The target is a C-type lysozyme inhibitor domain-containing protein from Neisseriaceae.

Target sequence (residues cited without a prefix): MKHIASILLLALGMTAQATYAAPAKDLPLDDTNCIAQPLTVKRGETYHFRNTAGNVVLTIRPVSPDIIVKGPDGKRIALEKGTDIENGDGFSFADLDRKGRYSITFPRAGKVEQLCVNAAG

Starting antibody Fv (heavy chain H: and light chain L:, each numbered sequentially): VH: QVQLVQSGAEVKKPGSSVKVSCKASGYTSNSLDISWVRQAPGQGLEYLGYIYTSINLVNYNEKFKGRVTITADKSTSTAYMELSSLRSEDTAVYYCARHRGINMRHAGLDVWGQGTMVTVSS VL: DVVMTQSPLSLPVTLGQPASISCRSSQSLVESDGNTYLNWFQQRPGQSPRRLIYKVSNRDSGVPDRFSGSGSGTDFTLKISRVEAEDVGVYYCMQYLGSSITFGQGTKLEIK

Predicted complex (target, then binder):
Amino acid sequence: MKHIASILLLALGMTAQATYAAPAKDLPLDDTNCIAQPLTVKRGETYHFRNTAGNVVLTIRPVSPDIIVKGPDGKRIALEKGTDIENGDGFSFADLDRKGRYSITFPRAGKVEQLCVNAAG
Amino acid sequence: QVQLVQSGAEVKKPGSSVKVSCKASGYTSNSLDISWVRQAPGQGLEYLGYIYTSINLVNYNEKFKGRVTITADKSTSTAYMELSSLRSEDTAVYYCARHRGINMRHAGLDVWGQGTMVTVSS
Amino acid sequence: DVVMTQSPLSLPVTLGQPASISCRSSQSLVESDGNTYLNWFQQRPGQSPRRLIYKVSNRDSGVPDRFSGSGSGTDFTLKISRVEAEDVGVYYCMQYLGSSITFGQGTKLEIK
Repeated sequence: MKHIASILLLALGMTAQATYAAPAKDLPLDDTNCIAQPLTVKRGETYHFRNTAGNVVLTIRPVSPDIIVKGPDGKRIALEKGTDIENGDGFSFADLDRKGRYSITFPRAGKVEQLCVNAAG
Repeated sequence: QVQLVQSGAEVKKPGSSVKVSCKASGYTSNSLDISWVRQAPGQGLEYLGYIYTSINLVNYNEKFKGRVTITADKSTSTAYMELSSLRSEDTAVYYCARHRGINMRHAGLDVWGQGTMVTVSS
Repeated sequence: DVVMTQSPLSLPVTLGQPASISCRSSQSLVESDGNTYLNWFQQRPGQSPRRLIYKVSNRDSGVPDRFSGSGSGTDFTLKISRVEAEDVGVYYCMQYLGSSITFGQGTKLEIK
């Protein structure tokens, strides 16, 4: 009784999002295909973007190995670590080679200083 | 057709540095994606590092970290590899090869330069 | 640090006979995307390396169909069904995972 009632009260007290997917947000990319300013993210927050070019590279600064990237097929895409030529800082990157809708989930709250989705060349 | 043309052979003294150039032609984009590989006489292939300019990326084989510097000039489509504090063991043919820029995780090394002989001797 | 081990290191072959070159990795080369990034290269005497096979079994354009690649996980094979004189050279396997590229030691193919 107490345990069941407590579970129901917690479920009713959750945000309206508890029984369905979190609201989709589009990555706030500018015309350079980067976030225009640093992005503050909440724990578990998910953003989306559409790859219309087919061959793009996702870059995220600072290095963020725990971010979850999924492709149009819903499968996880591994992040790699790179070194910046000019300042030596680490950053995360991934090749995105399929057209379609991608998701980026941030498991922890934090600040993304730079995020770009640029043509691979 | 992508082509890679390297600078000429070099003879160097121990303790000096060498800078090898790799000029790319036939690219359809402004990105320059070059890996560097060397081969000592009678020996196998040894990876040094790579550069991918469109995202400001460089990576090095840890064996050479601190001695190797890879740079590029996008305006001339030329990559450079500089190896410092040369030793006799650094005598090798140095190759540049295309990283196949679209698929960085899938580095194929599908196009190779002609090689640059670097001889380190007293 | 992925170690790539080739065998044999020296392979004398009679013209027209098959040849088989083994390559073994110290860990699985299967990526999270399900692909295996294992390439084979040929280096003819006095020449730059040439890619023959990419992603285990895909022949490059212009590579004769007597060359084939196979394998999975940690064990890979390059086969030449009928060795020709032009096949003389050194053969290398290569892996690429993340920021690291590693070659096998090479297998020198010679006509006896």

All structures and binding outcomes here are predicted, and none is measured.

Q: H:Leu57, in CDR-H2, rests against the target's Gly82, Phe91 and Phe93. Is H:L57W likely to make the binder stickier?

A: No, likely far less sticky, so the starting design remains the baseline. The mutant cannot be placed reliably on the target. One plausible reason is that tryptophan is too bulky for the space leucine fills.

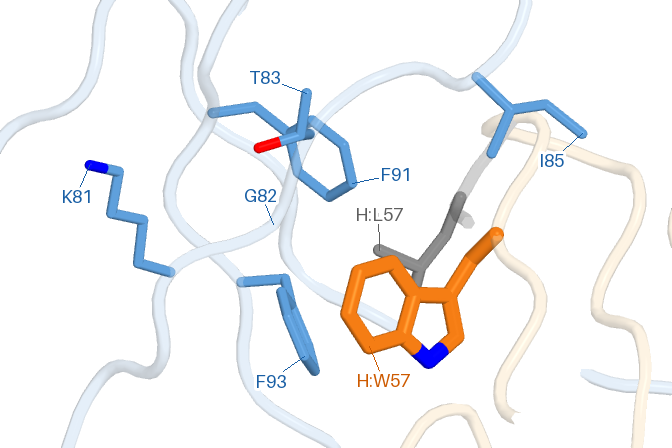
H:L57W, with the old side chain gray, the new one orange, and target residues including Gly82, Phe91 and Phe93 blue. Here and below, any dashes link polar atoms that lie close in one sampled model; the description keeps to bonds found in a majority of the models.

Q: H:Tyr52, in CDR-H2, only grazes Val57, Ala120 and Gly121. Does H:Y52R do anything to binding?

A: Yes, it strengthens predicted binding and becomes the baseline. Arginine forms a salt bridge with Asp95, and trading marginal contacts for a charge pair probably explains the gain.

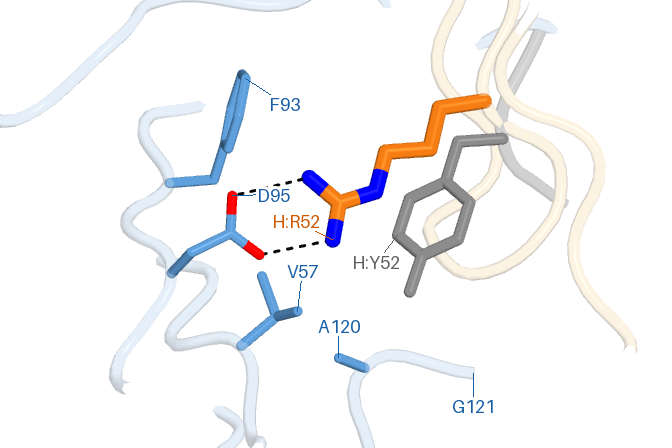
H:Y52R with target Val57, Asp95, Ala120 and Gly121.

Q: H:Val58, in CDR-H2, shares a backbone hydrogen bond with Thr83 and lies against Thr83 and Ile85. Does H:V58Y retain, exceed or fall short of the baseline's binding?

A: It is predicted to fall short. Tyrosine keeps those contacts and adds Asp84, so the contacts do not explain the loss. Valine may better suit the extended backbone beside this target strand.

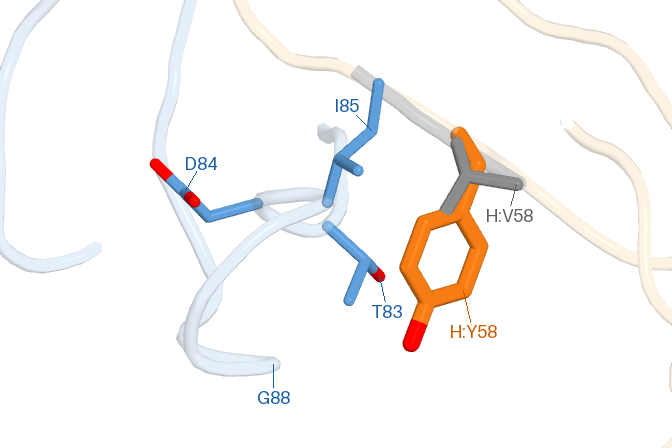
H:V58Y with target Thr83, Asp84 and Ile85.

Q: H:Ile55, in CDR-H2, covers Val57, Thr59, Phe91 and Phe93. Is H:I55H likely to tighten the binder's hold?

A: No, the hold is likely much weaker. Histidine touches Val57 and Ala120 and hydrogen-bonds to the Ala119 backbone, while H:Arg105 gains a salt bridge with Glu80. These apparently cannot make up for leaving both phenylalanines, whose nonpolar rings favor a hydrophobic partner.

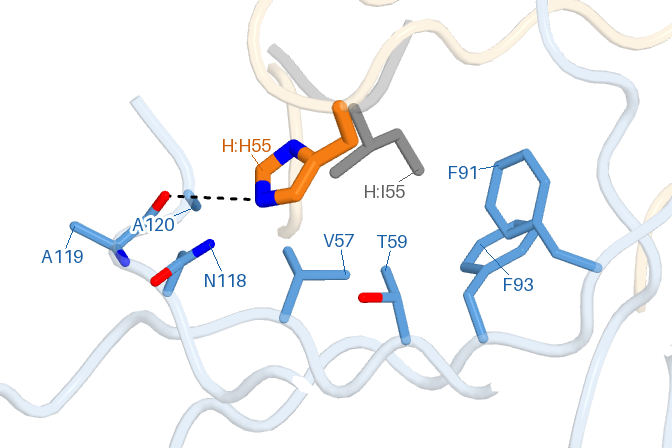
H:I55H with target Val57, Phe91, Phe93 and Ala119.

Q: H:Asn30, in CDR-H1, brushes Gly121, while L:Tyr96, in CDR-L3, leans on Glu80 and hydrogen-bonds to it. Does H:N30T/L:Y96K affect binding at all?

A: Not really. The pair is predicted to be neutral and is not kept. Threonine still brushes Gly121, and lysine makes a salt bridge with Glu80 that may stand in for the hydrogen bond.

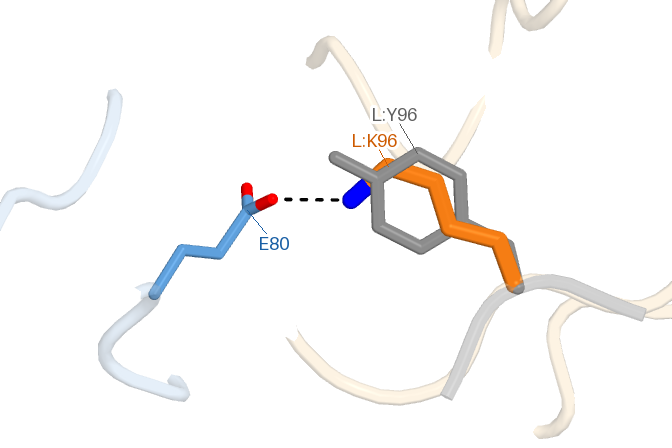
L:Y96K with target Glu80.

Q: H:Ser29, in CDR-H1, hydrogen-bonds to the Gly121 backbone, and H:Met104, in CDR-H3, has no lasting target contact. Does H:S29F/H:M104I match, beat or trail the baseline?

A: It matches it in predicted binding, and the baseline stays. Phenylalanine loses the hydrogen bond, isoleucine skims Glu80 and Asp95, and H:Arg105 settles against Glu80 in a salt bridge. These changes may cancel, or each may matter little.

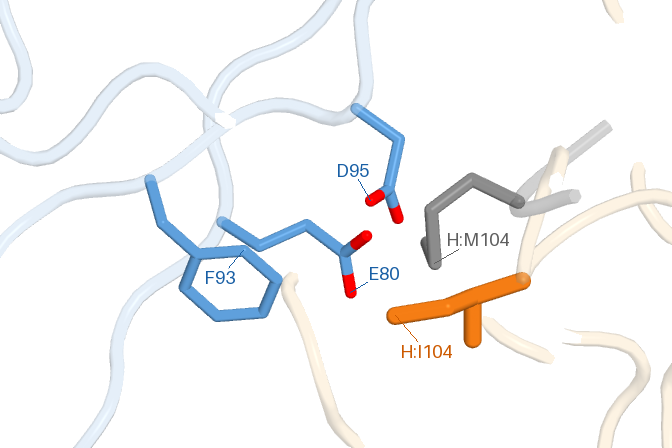
H:M104I with target Glu80, Phe93 and Asp95.

Q: H:Ile55 sits on Val57, Thr59, Phe91 and Phe93. Is H:I55M likely to make the binder stickier?

A: No, binding is likely unchanged, and isoleucine stays. Methionine holds on to Val57 and Phe93. Elsewhere, H:Asn30 meets Gly121, and H:Ile102 gains contact with Ala78 and a backbone hydrogen bond to Glu80. The contrast with histidine suggests that hydrophobic character matters more here than exact shape.

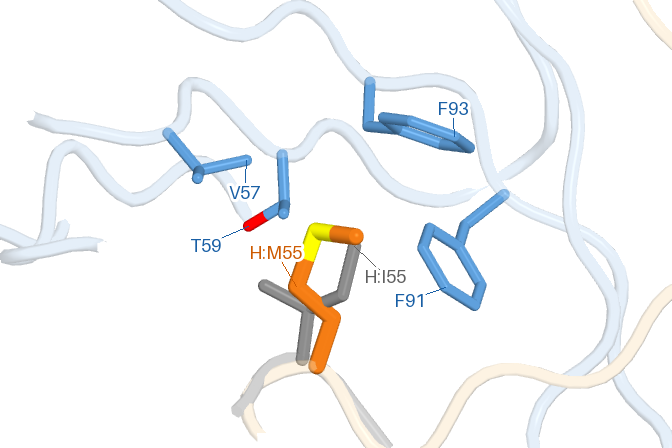
H:I55M with target Val57, Thr59, Phe91 and Phe93.

Q: H:Ser31, in CDR-H1, contacts Gly121, and H:Asn56, in CDR-H2, hydrogen-bonds backbone to backbone with Ile85. Does H:S31I/H:N56W do anything to binding?

A: Yes, it weakens predicted binding. The old contacts survive, with isoleucine adding Ala120 and tryptophan adding Glu86, so they offer no clear cause. Neither substitution can be blamed alone.

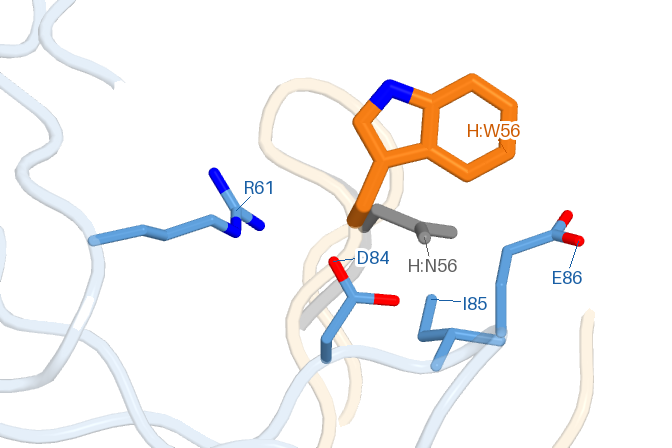
H:N56W with target Asp84, Ile85 and Glu86.

Q: H:Arg105, in CDR-H3, just reaches Asp97, while L:Ser99, in CDR-L3, hydrogen-bonds to Glu80 and the Lys81 backbone. Does H:R105K/L:S99D retain, exceed or fall short of the baseline's binding?

A: It is predicted to retain it and is not adopted. Lysine finds no stable partner, and aspartate only grazes Lys81. The serine's hydrogen bonds seem dispensable, at least in this pairing.

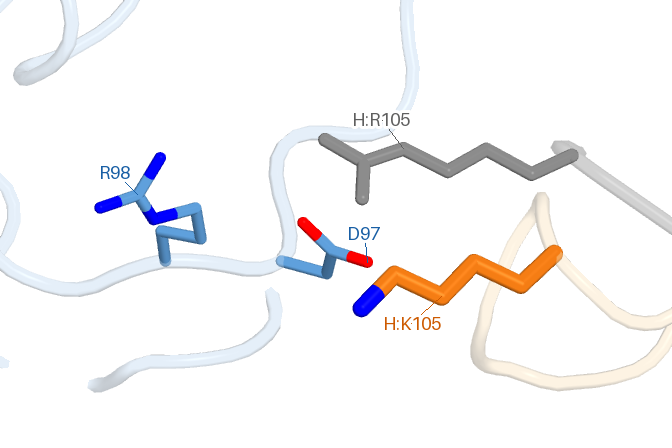
H:R105K with target Asp97 and Arg98.

Q: L:Tyr96 lies against Glu80 and hydrogen-bonds to it. Is L:Y96K on its own likely to tighten binding?

A: No, binding is likely unchanged, so tyrosine stays. Lysine again forms a salt bridge with Glu80, suggesting that either a hydroxyl or a positive charge can satisfy this carboxylate.

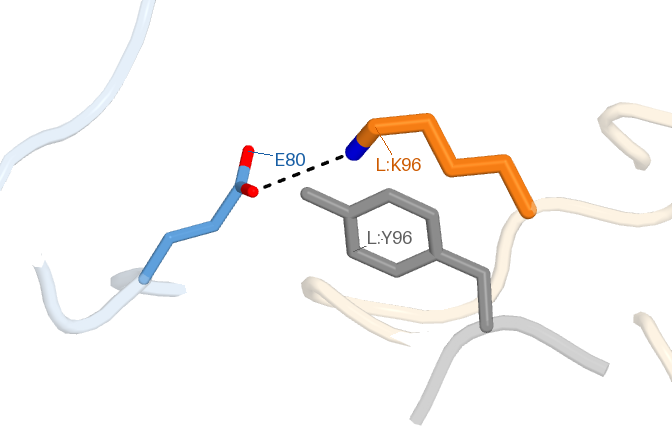
L:Y96K beside target Glu80.

Q: H:Arg52 forms a salt bridge with Asp95. Does H:R52A make any difference to binding?

A: Yes, predicted binding weakens. Alanine is short and uncharged and makes no consistent target contact. With both tyrosine and alanine trailing arginine, the salt bridge is the likely source of its advantage.

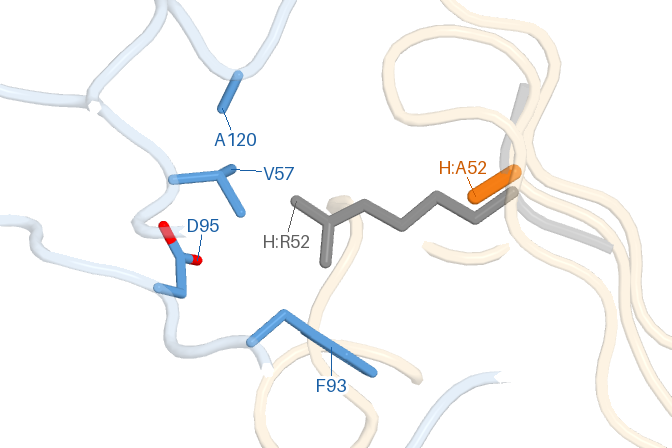
H:R52A with target Val57, Phe93 and Asp95.

Q: L:Ser100, in CDR-L3, has no stable contact with the target. Does L:S100Q match, beat or trail the baseline?

A: It beats it in predicted binding and is carried forward with H:Y52R. Glutamine has no stable target contact either, so the gain is unexplained, though an indirect effect on loop shape is possible.

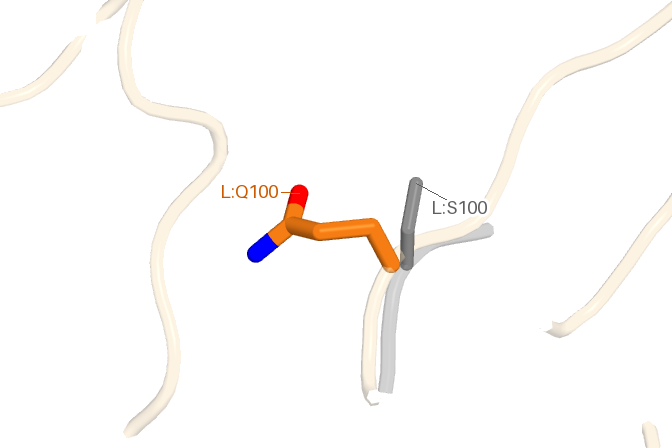
L:S100Q, with no target residue near enough to show.

Q: L:Asp33, in CDR-L1, nestles against Ile77 and Ala78 in a target loop. Is L:D33G likely to make the binder stickier?

A: No, likely less sticky. Glycine gives up both contacts and merely brushes Arg76. Removing the side chain probably costs useful packing and may also loosen the binder's loop.

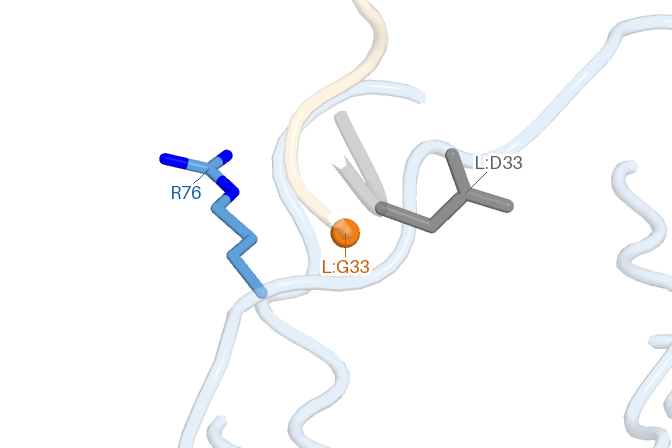
L:D33G near target Arg76, with the old binder overlaid on the new pose.

Q: In the current baseline, neither H:Ser54, in CDR-H2, nor H:Arg105 consistently touches the target. Does H:S54D/H:R105N do anything to binding?

A: Yes, it strengthens predicted binding, and both substitutions join the baseline. Aspartate lightly touches Val57, Ala120 and Gly121, while asparagine has no regular partner. Such faint contacts do not account for the gain, and neither substitution is tested alone.

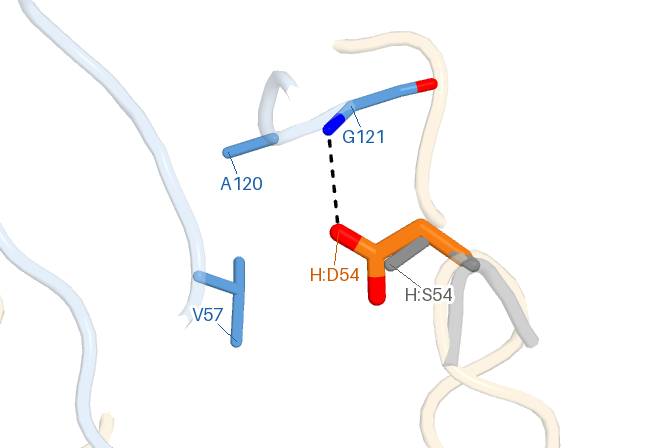
H:S54D with target Val57, Ala120 and Gly121.

Q: L:Tyr96 still rests on Glu80 and hydrogen-bonds to it. Does L:Y96H retain, exceed or fall short of the baseline's binding?

A: It is predicted to fall short. Histidine scarcely reaches Glu80, probably because it is shorter than tyrosine or lysine. H:Ile102 also loses its packing against Ala78, although H:Ser31 gains contact with Gly121 and H:Asn59 gains a hydrogen bond to the Thr83 backbone.

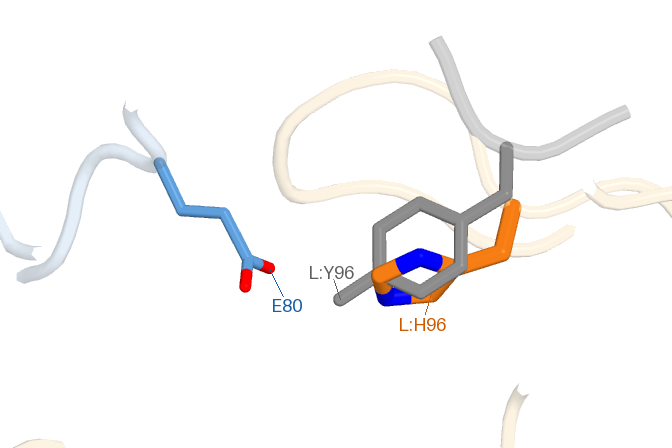
L:Y96H with target Glu80.

Q: H:Asn56 shares a backbone hydrogen bond with Ile85. Is H:N56S likely to tighten the binder's hold?

A: No, the hold is likely unchanged, and asparagine stays. Serine makes the same bond, which uses only main-chain atoms and so presumably tolerates a smaller side chain.

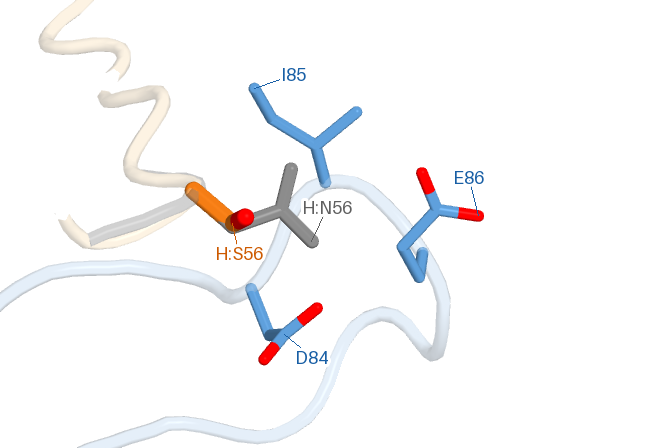
H:N56S with target Asp84, Ile85 and Glu86.

Q: L:Tyr96 engages Glu80 through packing and a hydrogen bond. Does L:Y96N affect binding at all?

A: Yes, it greatly weakens predicted binding. Asparagine loses touch with Glu80, and L:Ser99 loses both its packing and its hydrogen bond with Lys81. Polarity alone appears insufficient when the side chain is too short to reach the carboxylate.

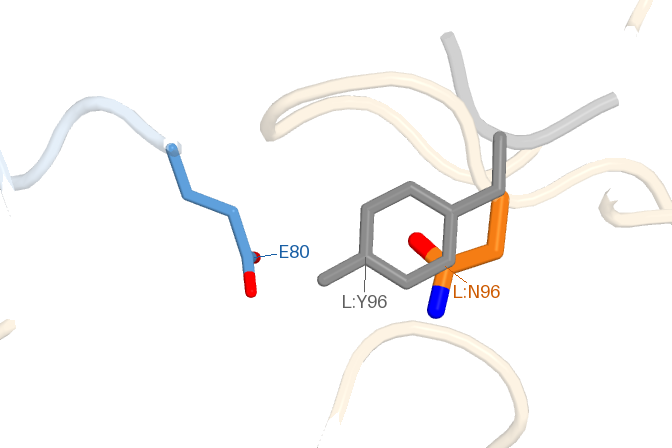
L:Y96N with target Glu80.

The best design overall carries H:Y52R/H:S54D/H:R105N/L:S100Q and is predicted to bind far better than the start.

Final sequence: VH: QVQLVQSGAEVKKPGSSVKVSCKASGYTSNSLDISWVRQAPGQGLEYLGYIRTDINLVNYNEKFKGRVTITADKSTSTAYMELSSLRSEDTAVYYCARHRGINMNHAGLDVWGQGTMVTVSS VL: DVVMTQSPLSLPVTLGQPASISCRSSQSLVESDGNTYLNWFQQRPGQSPRRLIYKVSNRDSGVPDRFSGSGSGTDFTLKISRVEAEDVGVYYCMQYLGSQITFGQGTKLEIK

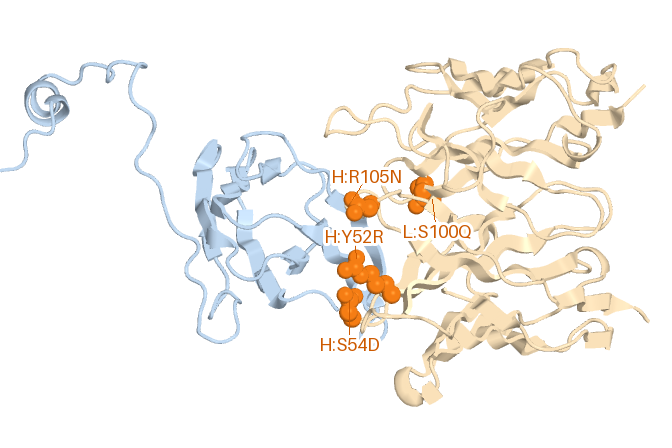
The final complex, with the target pale blue, the binder pale orange and the side chains that differ from the start as orange spheres.

The predictions favor a binder that lays CDR-H2 against the target's strands. Medium-sized hydrophobic side chains suit the patch around Phe91 and Phe93: isoleucine or methionine at H:55 and leucine at H:57. Arginine at H:52 pairs with Asp95. The backbones of H:56 and H:58 bond to Ile85 and Thr83, with asparagine or serine accepted at the first and valine preferred to tyrosine at the second.

On the light chain, the predictions favor a long hydrogen-bond donor at L:96, tyrosine or lysine, to reach Glu80, and L:Asp33 against Ile77 and Ala78. In CDR-H3, H:Ile102 and H:Asn103 also contact the stretch around Ala78, though neither is varied. L:Gln100 and the pair H:Asp54 and H:Asn105 improve computed binding for reasons the contacts leave open.

The predictions argue against large aromatics at H:57 or H:58, histidine at H:55, losing the charge at H:52, glycine at L:33, and shorter polar side chains at L:96.